Substitutions in a minibinder for a Methylococcus PilZ domain protein

The starting design is a 69-residue minibinder that lays its first strand alongside a strand of the target, a PilZ domain-containing protein from Methylococcus, and rests its first helix on the neighboring surface. All structures and binding changes here come from a prediction model's assessment of each variant, not from measurement.

Target: MSTKSVAAPEWATFCEEFSRQHRGWLVTTSIKDKLLAAENDMADVAEERCVVRDVRFRGLSFEPKDGSLSVSLGEGALQITQSIAEVTAIGLLEAGQGVHAGLRIDSTGHGAMILRFRAPARPERLDGLFTPWL

Starting design: MSEREIFEEILPTVLNALKNAKGITIELKVPKSPKFKKELYEEMKEFVRREGLNVEVKGNGKIKFFSPN

Binder residues Gly23, Thr25, Glu27 and Lys29 pair backbone to backbone with the target's Ala85, Ser83, Thr81 and Gln79. Between them, the binder's Ile24, Ile26 and Leu28 pack against target side chains including Ile31, Val51 and Ile80, while the helix touches the target's Ala77, Leu78, Val51 and Val52. Each design is made from, and compared with, the best one so far, called the template.

The first design, I26K, ranks far lower than the start. Ile26, in the binder's pairing strand, packs against the target's Val51, whereas with lysine the model finds no convincing placement for the binder. A charged side chain is probably hard to accommodate in this nonpolar spot.

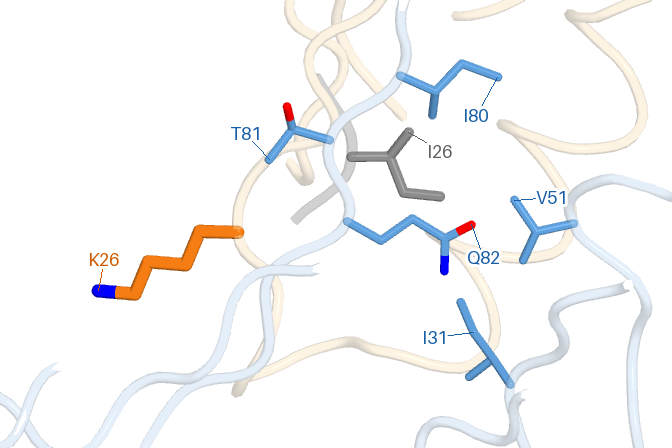
I26K laid onto the earlier pose near target Ile31, Val51, Ile80 and Gln82, with the old side chain gray, the new one orange and target residues blue. Each close-up shows one of several predicted models, with close polar atoms joined by dashes; the text goes by what most predictions agree on, which may be fewer bonds.

N20W+A21R+L28S is disfavored by the calculation. In the template, Asn20 of the helix grazes the target's Asp33, Arg49 and His110, Ala21 in the following loop meets target Ile31, and Leu28 of the strand meets target Ile80. The variant has no reliable pose, so the added bulk and the lost leucine cannot be judged separately.

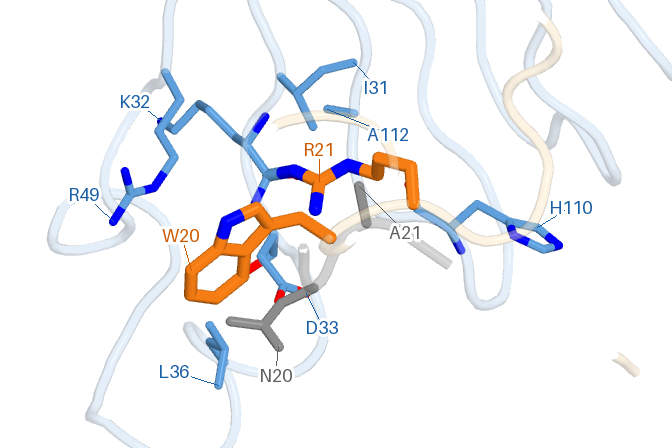
A21R and N20W near target Ile31, Asp33, Arg49 and His110.

E43K ranks better and becomes the template. This position in the binder's second helix makes no consistent contact with the target as either glutamate or lysine. The charge reversal might act through the binder's own fold, but the interface offers no explanation.

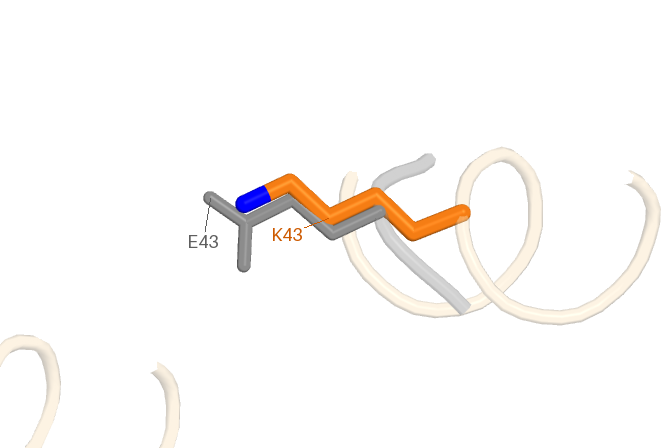
E43K, with no target residue close enough to draw.

With E3M+L18P+E27H, the design ranks worse and docks differently. In the helix, Met3 loses the contact Glu3 had with target Ala77, and Pro18 packs on target Ile31, which Leu18 only brushed. In the strand, His27 pairs with target Gln79 where Glu27 paired with Thr81. The slipped pairing could be costly, as could a proline inside a helix.

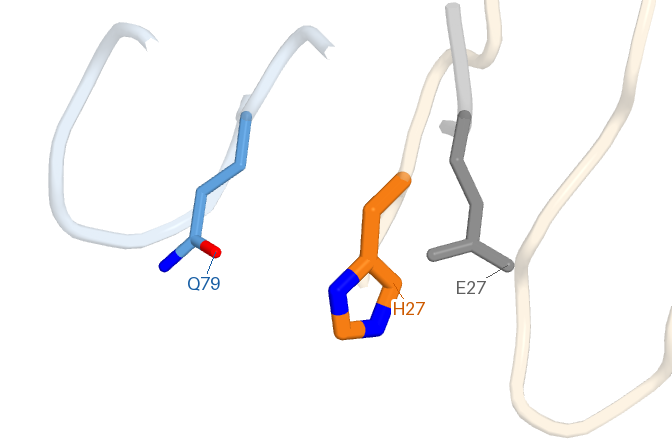
E27H beside target Gln79, with the old binder laid onto the new pose.

The calculation favors I24M+T25G, and both substitutions are carried forward. Met24 keeps the isoleucine's contacts with target Ile31 and Ile84 and also reaches Gly111 and Ala112. Gly25 retains the backbone pairing with target Ser83 and adds another hydrogen bond to it. Either gain might offset the looser contact between binder Ala21 and target Ile31.

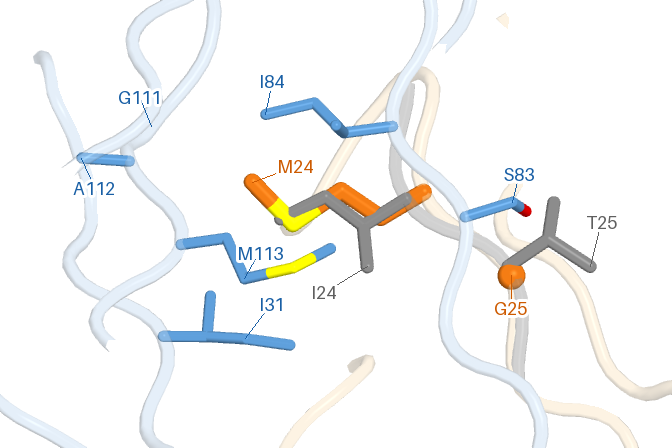
I24M and T25G near target Ile31, Ser83, Ile84, Gly111 and Ala112.

I26M ranks far worse. The isoleucine's contact with target Val51 gives way to a complex the model cannot place with confidence. Since methionine is nonpolar too, the position seems to need more than hydrophobicity, perhaps the compact, branched shape that suits a strand.

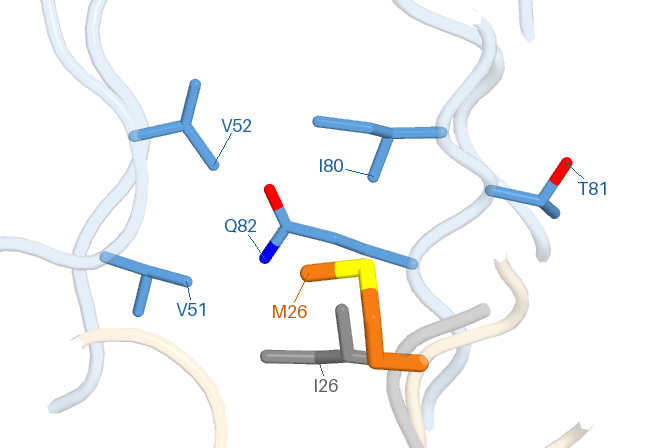
I26M near target Val51, Val52, Ile80 and Gln82.

Next comes G25T, which ranks lower. Threonine still pairs with the backbone of target Ser83, but the glycine's extra hydrogen bond disappears. Glycine therefore helps in this template, possibly through that bond.

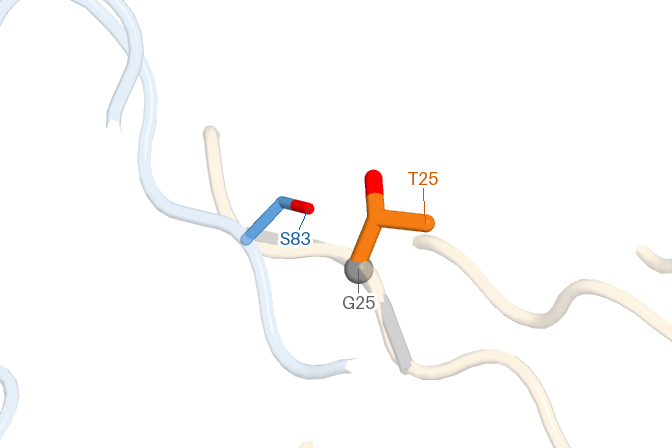
G25T beside target Ser83.

A21G is strongly disfavored by the calculation. The binder's Ala21 makes only glancing contact with target Ile31, yet removing its methyl group leaves no dependable pose. So small a contact hardly explains the result, and added flexibility in this template's loop may matter more.

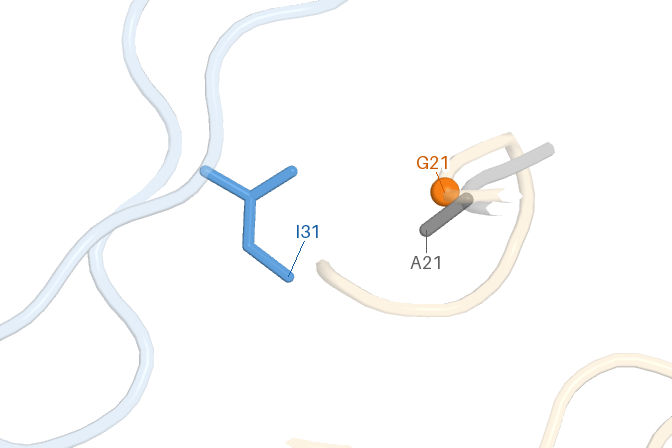
A21G beside target Ile31.

G25T+G59L ranks higher and takes over as the template. Thr25 again keeps only the backbone pairing with target Ser83, and position 59, in the binder's second strand, has no lasting target contact before or after. The pose shifts, however. In the helix, Thr13 and Val14 settle on target Leu78 and Asn16 hydrogen bonds to the backbone of target Cys50. Meanwhile Glu3, Ile6 and Thr13 release target Ala77, Leu78 and Val51, respectively. Because G25T alone ranks lower on the same template, the gain appears to depend on Leu59, perhaps through packing within the binder.

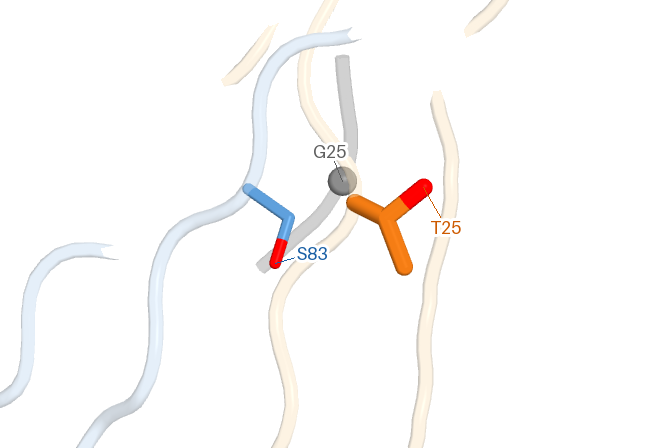
G25T next to target Ser83.

A17L+T25G ranks about level with the template and is not kept. Leu17 reaches from the helix to target Ile80, where alanine only skimmed Val51 and Val52, but binder Asn20 loses its hydrogen bond to the backbone of target Cys50. These effects may cancel. Gly25 pairs with target Ser83 as threonine does, this time without an extra bond.

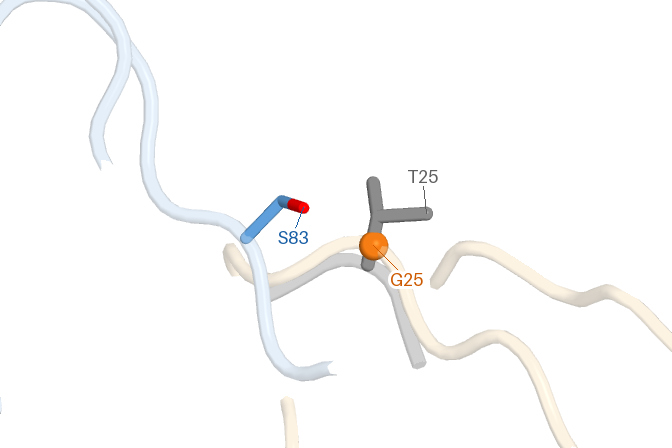
T25G beside target Ser83.

M24I is favored by the calculation, so isoleucine returns to the template. Both side chains touch the target's Ile31, Val51 and Gln82, but isoleucine trades Met113 for Ser83 and Ile84. The backbone of binder Lys22 also gains a hydrogen bond to target Arg49. In this pose, the shorter side chain may let the strand and loop sit more snugly.

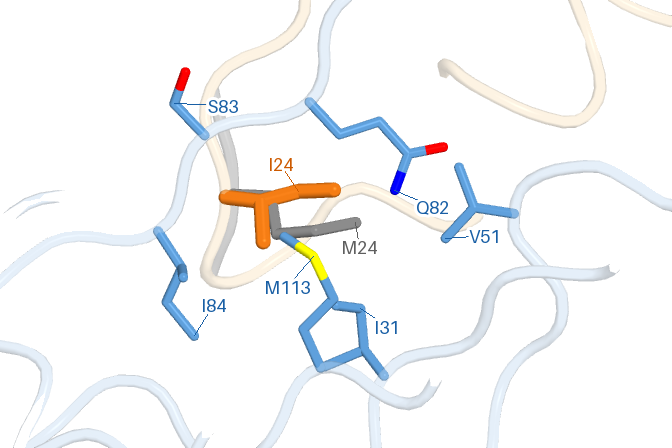
M24I among target Ile31, Val51, Gln82, Ser83, Ile84 and Met113.

A21R+K22Q+I24F ranks much lower. Arg21 packs on target Ile31 and forms a salt bridge with Asp33, but brings its positive charge close to target Arg49, which alanine scarcely touched. Gln22 loses the bond to Arg49 and just brushes target His110. Phe24 keeps target Ile31 and Ile84 but exchanges Val51, Gln82 and Ser83 for His110, Ala112 and Met113.

The pose shifts as well. Some contacts are gained, including binder Gly23 pairing with target Ala85, but Ile10 and Thr13 leave target Leu78 and Asn16 lets go of Cys50. Crowding and charge repulsion are both plausible causes.

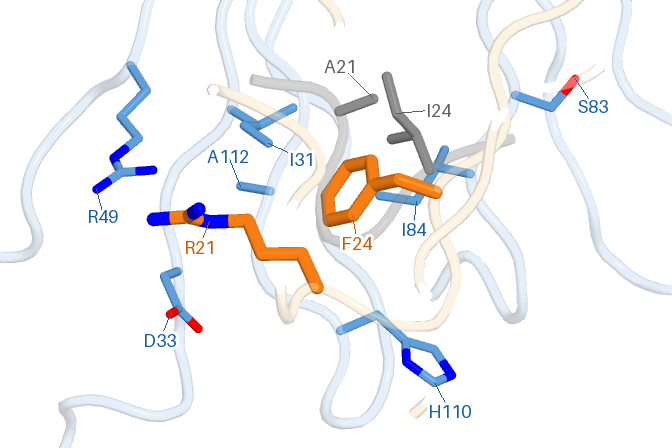
I24F and A21R near target Ile31, Asp33, Arg49, Ile84 and His110.

The calculation heavily disfavors T13W+N20M, two substitutions in the first helix. Trp13 packs on target Val52 and Ile80 and bonds to the Val51 backbone, in place of the threonine's contact with Leu78. Met20 still lies against target Arg49 but cannot supply the asparagine's hydrogen bond to the Cys50 backbone. Binder Asn16 and Lys22 also lose their bonds to target Val51 and Arg49, suggesting that the new packing does not repay the damage to this polar network.

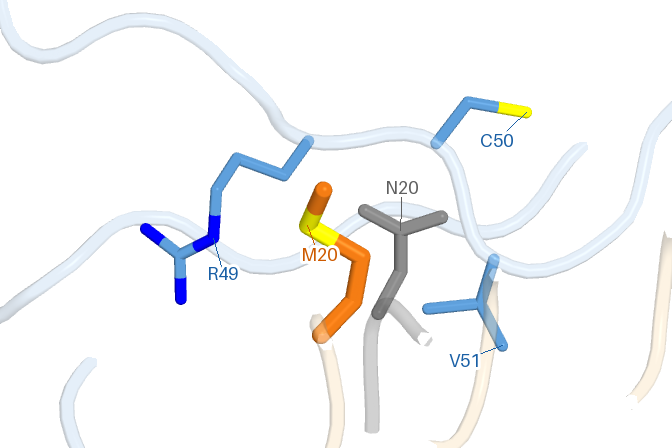
N20M beside target Arg49, Cys50 and Val51.

I24N leaves the ranking essentially unchanged, and the template keeps isoleucine. Asparagine gives up the target's Val51 and Ile84, stays against Ile31, Gln82 and Ser83, and adds a hydrogen bond to Gln82. The site apparently accepts a polar side chain of similar size when it has a bonding partner.

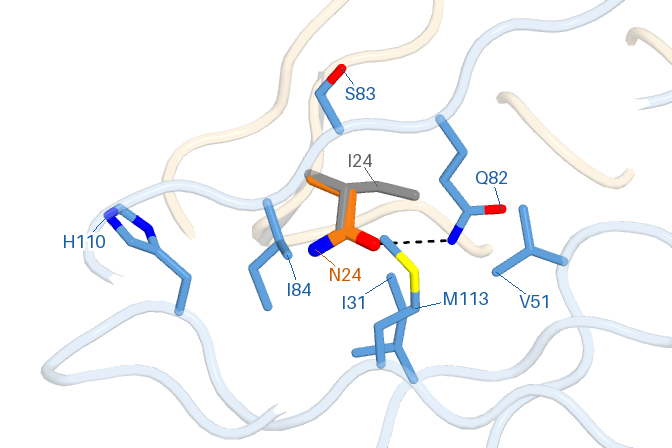
I24N near target Ile31, Val51, Gln82, Ser83 and Ile84.

For I26Y, the ranking is far worse. Ile26 now packs on target Gln82, and tyrosine extends that contact to Ile31 and Val51. But binder Asn16 and Lys22 lose their bonds to target Cys50 and Arg49, and Asn20 no longer packs on Arg49. The ring may wedge the helix and loop away, again suggesting that shape matters here.

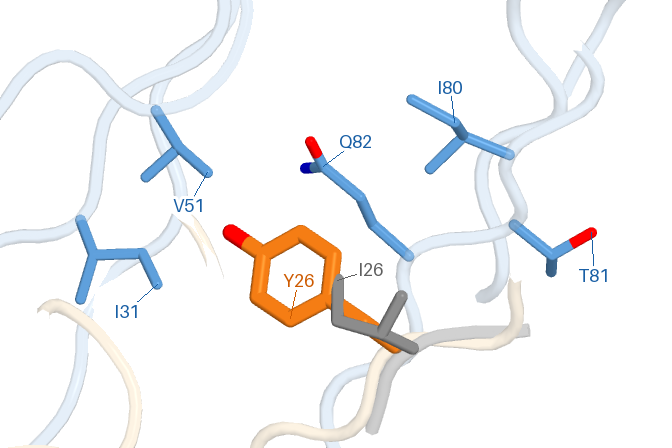
I26Y near target Ile31, Val51, Ile80 and Gln82.

E27D ranks about the same and is not adopted. Both residues pair with target Thr81 through the backbone, which is probably why shortening the acidic side chain matters little.

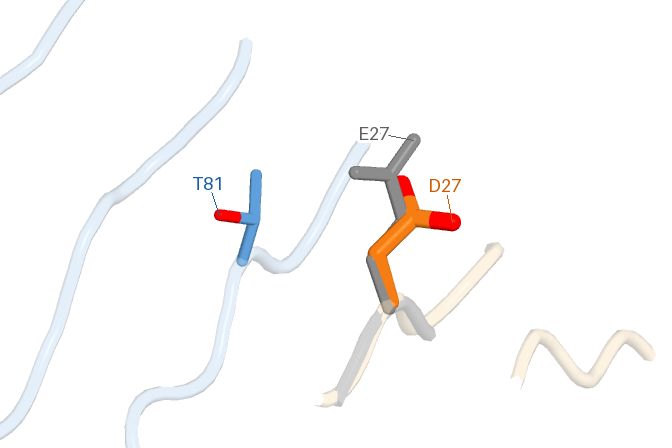
E27D beside target Thr81.

A21G+V55R+S67D ranks better and is carried forward. Position 21 swaps a faint contact with target Arg49 for an equally faint one with Val51, and binder loop positions 55 and 67 have no persistent target contact before or after. The contacts do not explain the gain or single out a substitution. Glycine at 21, strongly disfavored earlier, evidently depends on its context.

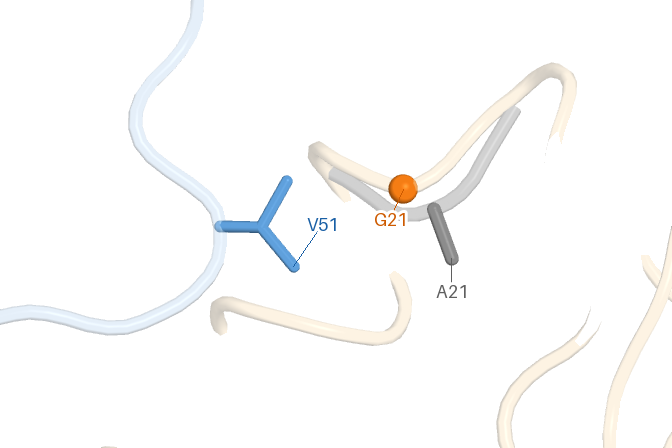
A21G beside target Val51.

That design is the best overall, ranking far higher than the start with a confidently predicted interface. It differs from the start by A21G+E43K+V55R+G59L+S67D.

Final design: MSEREIFEEILPTVLNALKNGKGITIELKVPKSPKFKKELYEKMKEFVRREGLNREVKLNGKIKFFDPN

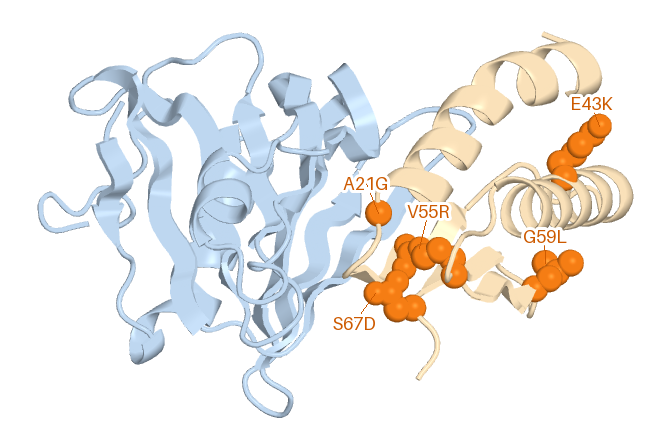
The final complex, with the target pale blue, the binder pale orange and the side chains that differ from the start as orange spheres.

Against this target, the predictions favor a strand whose residues 25, 27 and 29 pair with the target's Ser83, Thr81 and Gln79. These are backbone bonds, and they leave some freedom in the side chains at 25 and 27. Binder position 26 does best with isoleucine, since lysine, methionine and tyrosine all rank far lower. Position 24 suits a compact residue against target Ile31 and Gln82, either isoleucine or a hydrogen-bonding asparagine.

The favored pose also surrounds target Leu78 with the binder's modestly sized Ile10, Thr13, Val14 and Leu28, with Leu28 reaching Ile80 and both Ile6 and Pro31 covering Ala77. Next to this largely nonpolar patch, binder Asn16 and Asn20 bond to the target backbone at Cys50 and Val51, and the backbones of binder residues 20 and 22 hold target Arg49.

The predictions argue against bulky additions at binder positions 13, 20, 21 and 24, though these appear only in combinations, and against extra packing that breaks the polar network. Positions away from the target deserve attention too, since four of the five lasting substitutions make no regular contact with it.